Interviewer: The target is a cupin type-2 domain-containing protein from Ensifer, possibly just one domain of it: MPHDNEAWVTHASTVQFDQPIEGRWQSHDLLEFNGNKVRYRIMQDAEAGWHVHDGSDEFFIVLSGELEIDVREGGSEGIVTRYTLQSGDMIAVHPNTEHRARCRGRVTLLVMDAIGHLG

The starting design is a 90-residue minibinder: VSREVVLSAVRILSRADRRIRRELRPIFENFLALARNGGKIDPMDRDGIGANLRDAALEVADPSEADRVEQFDDFSSADLAEFFRLFYSQ

A model of the two together, with the target as the first chain:
Amino acid sequence: MPHDNEAWVTHASTVQFDQPIEGRWQSHDLLEFNGNKVRYRIMQDAEAGWHVHDGSDEFFIVLSGELEIDVREGGSEGIVTRYTLQSGDMIAVHPNTEHRARCRGRVTLLVMDAIGHLG
Amino acid sequence: VSREVVLSAVRILSRADRRIRRELRPIFENFLALARNGGKIDPMDRDGIGANLRDAALEVADPSEADRVEQFDDFSSADLAEFFRLFYSQ
């Protein structure tokens, strides 16, 4: 039907990704809105090292499992604050805040950040 | 990482059997999907894909290659693109 190809909405689902993943880490771009990219991420006994975004927020919401987000100020000598997020918990990491992520077991989450940060 | 590290990843993973090669295909397809709009991917996803390659390589590598394989976590987006280009062009 011609109307089925109209770009009036963009919709997505995470359920097609409910399979076990190969490796520890998988991400899927789901859709874009208001200059943000919405990404579904699956982690299994995984971690990512310290990262920082210098012009945009990064938003995380946990859909299932438990995710640790560490934040720090002042570089490697700074005090680390840990946020342990369960299903339904969310965090916005504001610009210039170093953060890292870790999980034990399986975690699923949505991540949103600005498209213009070249990522 | 240096080009030497990328080439070593190609050599090590070229020794993989059919089972491991089948496991690599979804990792490659995930990289392509993430990189399709200009080649840059989110730094955390870059690190995660690198860790997937490291894990696969550890199943193939000799113990003497372990220190080299640990460097695969440090691949940039360009390093990943070059690795996959070389690995699947053979």
């Amino acid at each position: 039907m011609p109307h089925d190809n109209e770009a009036w909405v963009t919709h997505a689902s995470t359920v097609q990704f409910d399979q076990p993943i190969e490796g520890r880490w998988q991400s899927h771009d789901l859709l874009e809105f208001n200059g943000n990219k919405v990404r579904y991420r699956i982690m299994q006994d995984a971690e990512a090292g310290w990262h920082v975004h210098d012009g945009s927020d990064e938003f995380f919401i946990v859909l299932s499992g438990e995710l640790e987000i560490d934040v720090r100020e002042g570089g490697s000598e700074g005090i680390v604050t840990r946020y342990t997020l369960q299903s339904g918990d969310m965090i916005a990491v504001h610009p210039n805040t170093e953060h890292r992520a870790r999980c034990r077991g399986r975690v699923t989450l949505l991540v949103m950040d600005a498209i213009g940060h070249l990522g | 990482v240096s080009r030497e590290v990328v080439l070593s990843a190609v050599r090590i993973l070229s020794r993989a059997d059919r089972r491991i090669r089948r496991e690599l295909r979804p990792i490659f397809e995930n990289f392509l999907a993430l990189a399709r709009n200009g080649g840059k991917i989110d730094p955390m996803d870059r690190d995660g894909i690198g860790a997937n390659l490291r894990d696969a390589a550890l199943e193939v590598a000799d113990p003497s290659e372990a220190d080299r394989v640990e460097q695969f976590d440090d691949f940039s987006s360009a390093d990943l693109a070059e690795f996959f280009r070389l690995f699947y062009s053979q």

How does it sit?

Designer: Every structure and binding effect here is inferred by computation, not observed. The binder lays its second and third helices against the target's strands and neighboring loops. From helix 2, E23 and P26 touch target E22, while N30 and L34 meet target S27. Loop residue D42 and helix 3 residue D45 form salt bridges with target R39 and R41. Binder M44 rests among target W25, A48, H51 and R100, and farther along, N52 hydrogen-bonds to the target's backbone and D55 pairs with its R24.

Interviewer: With that as the reference, what does E23H+L34H do?

Designer: Predicted binding is reduced, and the variant has no reliable placement. These helix 2 swaps remove a like-charge pairing with target E22 and a leucine contact with target S27. Losing the leucine may outweigh any electrostatic relief, but the two effects can't be separated.

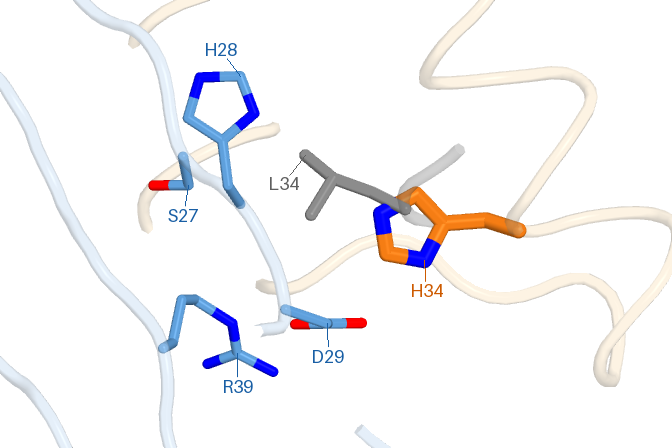
L34H laid onto the earlier design's pose near target S27, H28, D29 and R39, with the old side chain gray, the new one orange and target residues blue. Each close-up shows one of several predicted models, with close polar atoms joined by dashes; some don't hold up in repeat predictions, and the text doesn't count them.

Interviewer: What about D42N?

Designer: Predicted binding is essentially unchanged, so aspartate stays. It bridges to target R39 and R41 but also sits near the acidic E58 and D113. Neutral asparagine instead hydrogen-bonds to R41, E58 and D113. Lost attraction and relieved repulsion plausibly cancel in this patch of mixed charge.

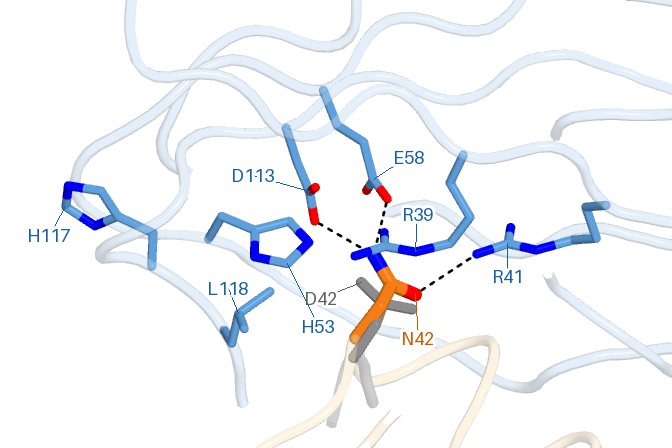
D42N with target R39, R41, E58 and D113.

Interviewer: And I41V+D55A?

Designer: That pair is expected to hurt, and its pose is uncertain. Binder I41, in the loop, has no consistent target contact, whereas alanine at 55 cannot keep the salt bridge to target R24. That loss is the likelier cause, though it isn't tested alone.

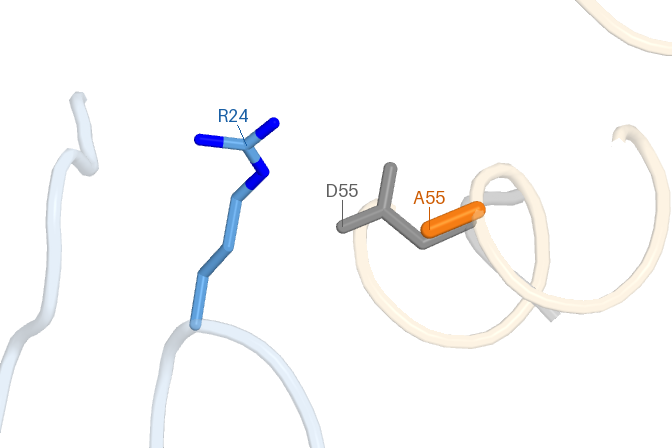
D55A laid onto the earlier design's pose beside target R24.

Interviewer: How does I49F fare?

Designer: It comes out ahead in the prediction and becomes the reference. Neither side chain at this helix 3 position holds a steady target contact here, so the explanation may be indirect. Binder I27 now touches target E22, P43 reaches G119, and D47 meets A48. Perhaps the larger ring adjusts how the helices sit.

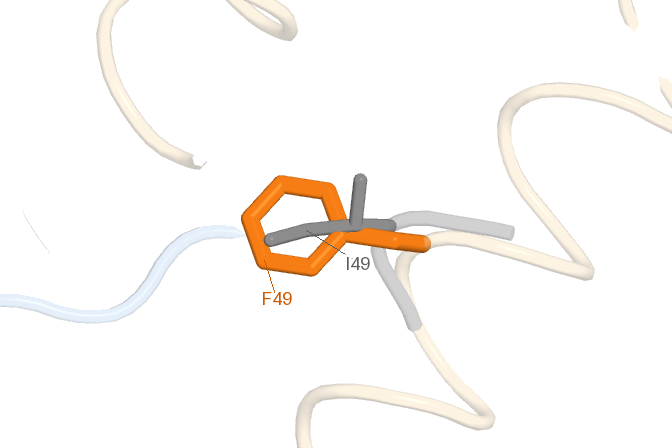
I49F, with no target residue close enough to be drawn.

Interviewer: What happens with M44T+G48L?

Designer: The variant is predicted to bind far worse, with no trustworthy pose. In the reference, binder M44 fills a pocket lined by target W25, A48, H51, F60, H99, R100 and A101, while G48 just grazes W25. Threonine probably can't fill that space, and leucine may crowd the tryptophan. Either could be responsible.

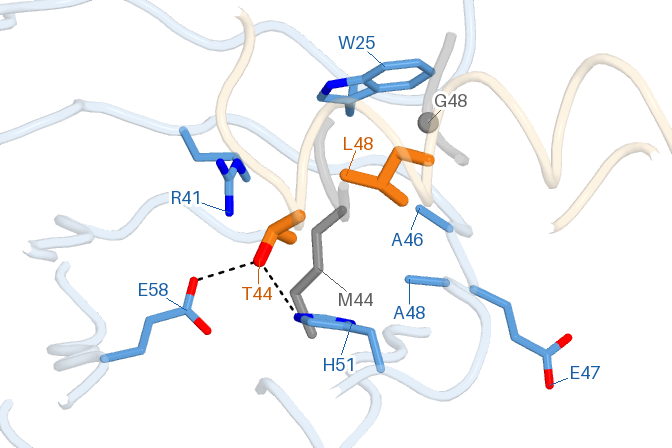
M44T+G48L with target W25, A48, H51 and nearby residues.

Interviewer: And D47E+A51M, also in helix 3?

Designer: Predicted binding is improved, and both swaps carry forward. Glutamate keeps the aspartate's contact with target A48 and its hydrogen bonds to H51 and the G49 backbone. Methionine reaches target R24, W25 and E47, where alanine had no lasting contact. The added nonpolar surface looks useful, though this variant alone can't divide the credit.

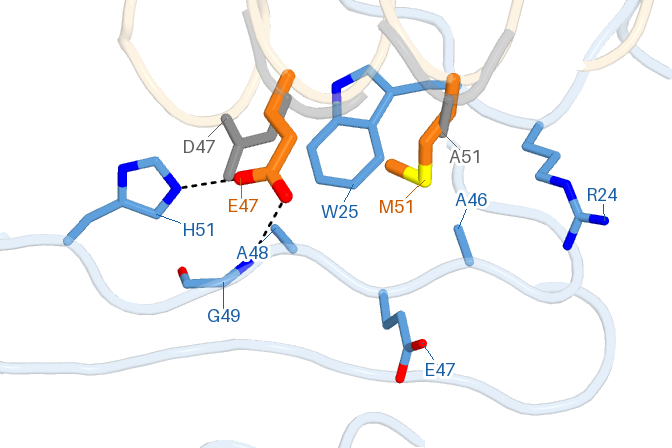
D47E+A51M with target R24, W25, E47, A48, G49 and H51.

Interviewer: What does D42S+R54H give?

Designer: It comes out behind in the prediction. Serine only brushes target R39, R41 and L118, giving up the salt bridges without asparagine's hydrogen bonds in return. Histidine at 54 removes a positive charge near target R24 but finds no stable contact, and binder D55 loses some contact with that arginine. Either swap could contribute.

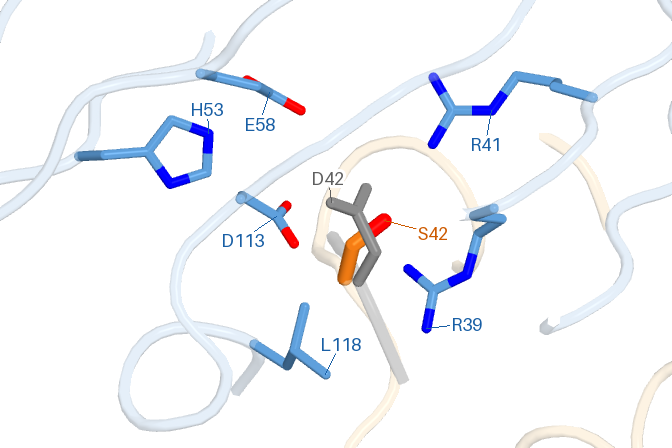
D42S with target R39, R41, E58, D113 and L118.

Interviewer: How about P43S?

Designer: This swap is computed to be favorable, so the reference now includes it. At the start of helix 3, proline hardly reaches target H51, while serine lies against it and forms a hydrogen bond. That bond plausibly explains the gain, even though binder D42 loses its salt bridge to target R39.

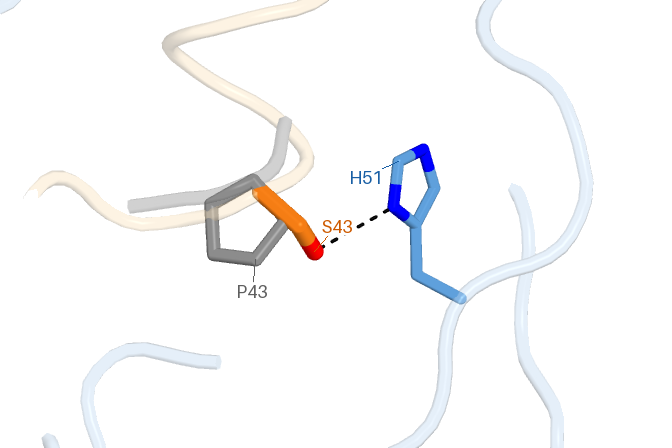
P43S beside target H51.

Interviewer: What comes of E23L+V69P?

Designer: Predicted binding is sharply reduced. Leucine removes the like charge beside target E22 but scarcely touches it, and binder I27 loses that contact too. Position 69, in helix 4, has no regular target contact either way. A proline there could disrupt the binder's own helix, though the pair leaves this unresolved.

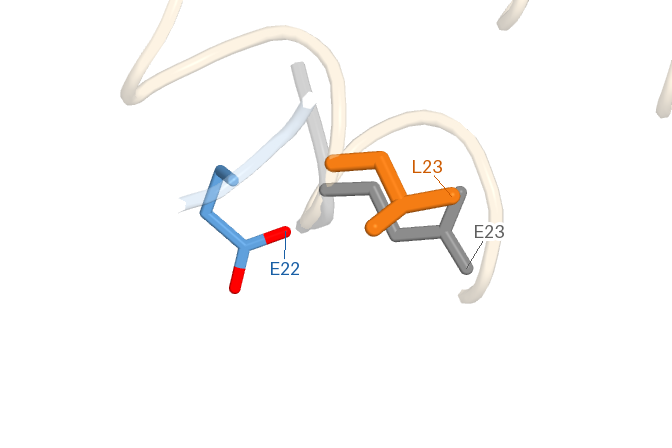
E23L beside target E22.

Interviewer: And G48A+R54Y?

Designer: It is expected to hurt badly, and no dependable pose emerges. Binder G48 lightly contacts target W25, and R54 sits near target R24. Both variants that enlarge position 48 do poorly, suggesting little room by the tryptophan, but each includes another swap. Here the bulky tyrosine could also be at fault.

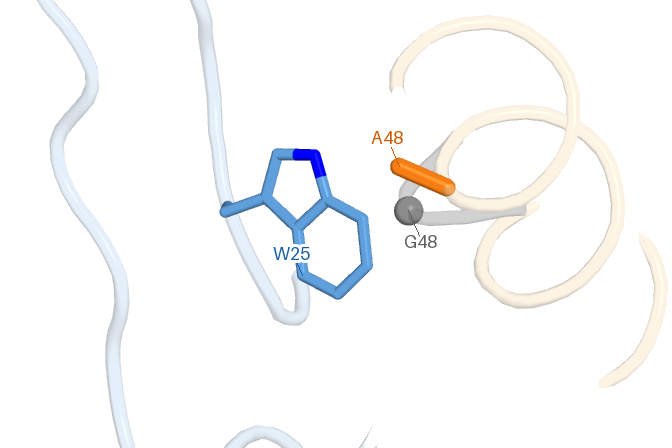
G48A beside target W25.

Interviewer: What about D45L on its own?

Designer: That is computed to be strongly unfavorable, leaving the binder's placement unclear. Aspartate hydrogen-bonds to target W25 and S27 and forms salt bridges with R39 and R41. Leucine is similar in size but can do none of this, so it probably leaves those polar groups without a partner.

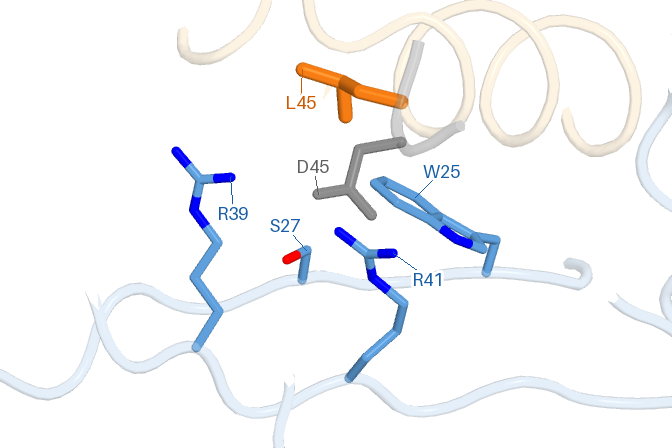
D45L with target W25, S27, R39 and R41.

Interviewer: How does S43E compare?

Designer: It falls far behind in the prediction. Glutamate still touches target H51 but loses serine's hydrogen bond, and the return of binder D42's bridge to target R39 doesn't compensate. With proline also behind serine, this position seems to suit a small side chain able to bond to the histidine.

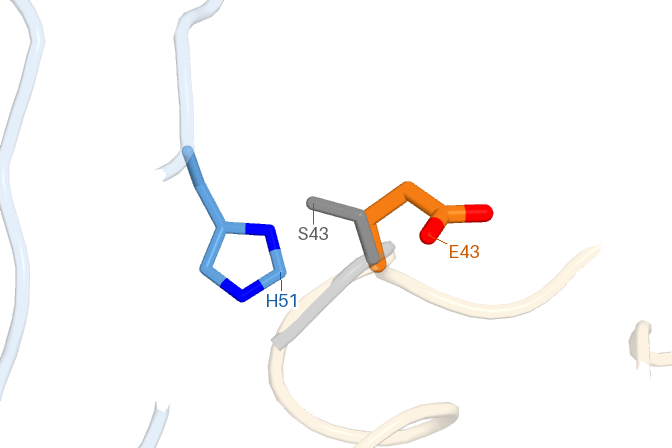
S43E beside target H51.

Interviewer: What does D42V do?

Designer: The design is predicted to bind much worse and has no well-defined pose. Valine removes the repulsion from target E58 and D113, but also the salt bridge to R41. Since neutral asparagine was tolerated earlier, the likely problem is a branched, nonpolar side chain among charged groups that need polar partners.

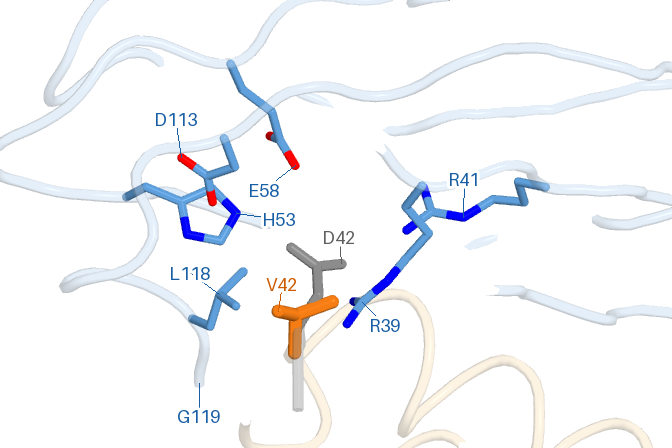
D42V with target R39, R41, H53, E58 and D113.

Interviewer: And the reversal E47D?

Designer: Predicted binding is reduced, so glutamate stays. Both acids contact target A48 and hydrogen-bond to H51 and the G49 backbone, so the contacts don't explain the difference. The longer chain may reach with less strain. This does show that glutamate has value of its own alongside binder M51.

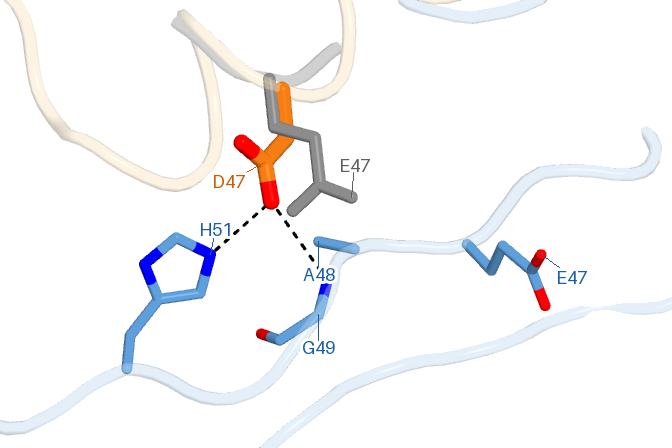
Binder swap E47D with target E47, A48, G49 and H51.

Interviewer: What happens with D42Y+D55S?

Designer: The pair is computed to be highly unfavorable, with no convincing placement. It removes the salt bridges from binder D42 to target R41 and from D55 to target R24. Tyrosine may also be too large for the charged patch, but the blame can't be assigned to one swap.

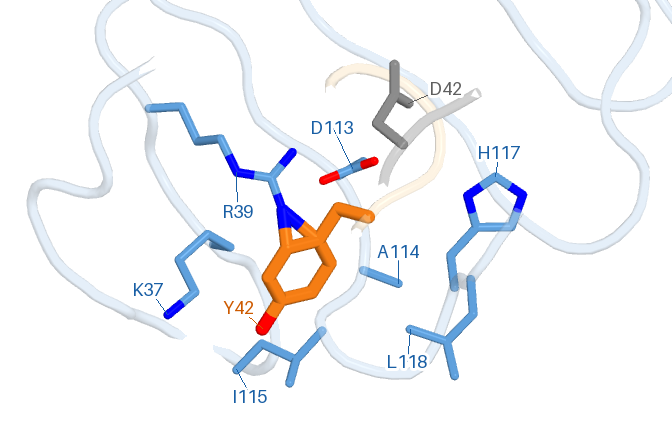
D42Y with target K37, R39, D113 and L118.

Interviewer: How does N30Q+R46A turn out?

Designer: It is expected to help, and it becomes the reference. In helix 2, glutamine keeps asparagine's contact with target Q26 and hydrogen bond to the S27 backbone, and also reaches H28. Position 46 has no steady target contact before or after. Binder L34 gains target D29 and R39, and binder R36 forms a salt bridge with D29, while P26 and I27 leave target E22. Helix 2 may settle differently, though neither swap can take the credit alone.

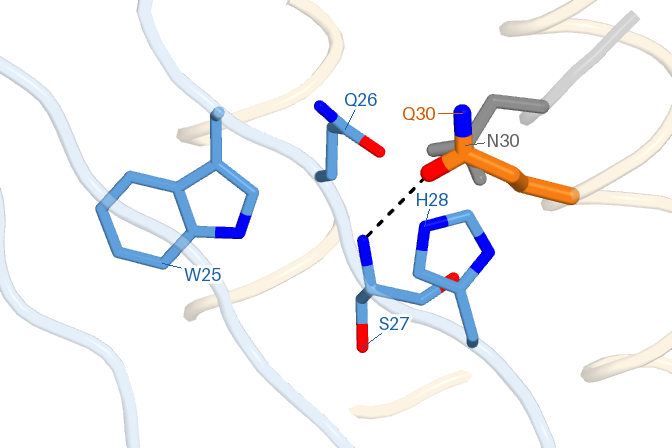
N30Q with target W25, Q26, S27 and H28.

Interviewer: What about I41R+E47Q?

Designer: Predicted binding drops steeply. Binder I41 skims target L118, and arginine makes no lasting contact in its place. Glutamine at 47 keeps target A48 and the G49 backbone bond but loses the hydrogen bond to H51, which both acids make. Binder R36 also loses its bridge to target D29. An acid may suit the histidine better, although the arginine could share the blame.

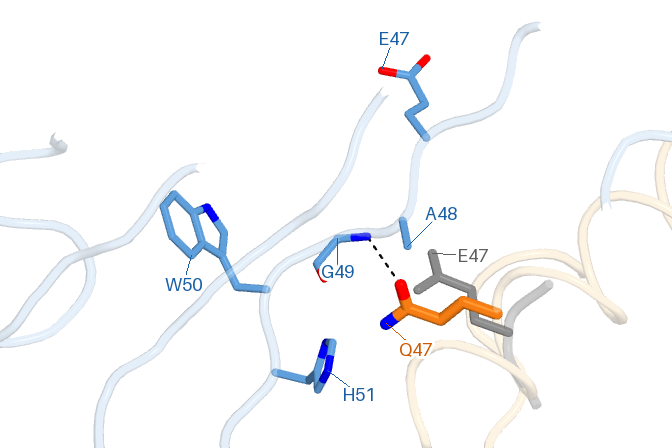
Binder swap E47Q with target A48, G49, W50 and H51.

Interviewer: And M51S?

Designer: It is predicted to bind far worse. Methionine lies across target R24, W25 and A48, whereas serine reaches only R24. Binder F49 also loses target Q26, and R36 loses its bridge to D29. Like the earlier alanine, serine seems too short to cover this surface.

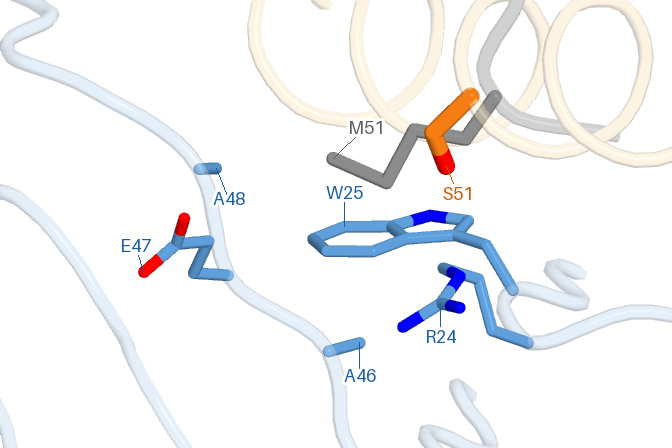
M51S with target R24, W25 and A48.

Interviewer: Which design is best overall?

Designer: The one carrying N30Q+P43S+R46A+D47E+I49F+A51M. It is predicted to bind far better than the start, with a confidently modelled interface in which F49 now rests against target W25, Q26 and S27.

Its sequence is: VSREVVLSAVRILSRADRRIRRELRPIFEQFLALARNGGKIDSMDAEGFGMNLRDAALEVADPSEADRVEQFDDFSSADLAEFFRLFYSQ

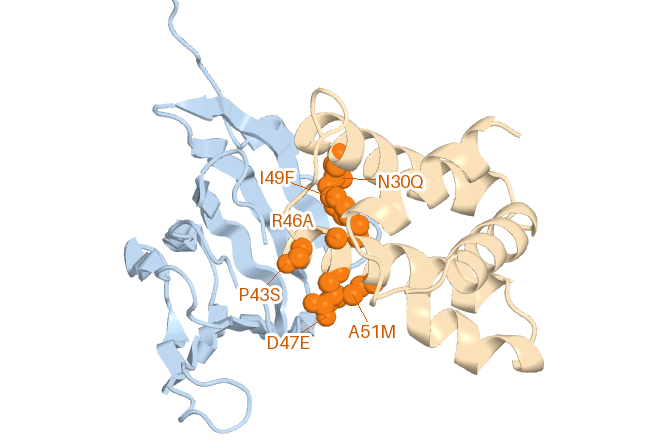
The whole final complex, with the target pale blue, the binder pale orange and side chains that differ from the start as orange spheres.

Interviewer: So what does this target want from a binder?

Designer: The predictions favor polar partners for its charged groups, with nonpolar coverage around its W25. Binder position 45 needs an acid facing target R39 and R41, and 42 suits aspartate or asparagine. Serine at 43 and glutamate at 47 hydrogen-bond to target H51. Methionine at 51 and phenylalanine at 49 supply nonpolar bulk.

With less certainty, because the swaps come in pairs, the predictions also favor keeping binder M44 in its pocket, glycine at 48, D55 opposite target R24, and Q30 and L34 along the target strand, with alanine at 46. They argue against nonpolar side chains at 42 or 45, glutamate at 43, shortening 47 or 51, and possibly proline within helix 4. Removing a like-charge pairing is no sure gain when useful contacts go with it.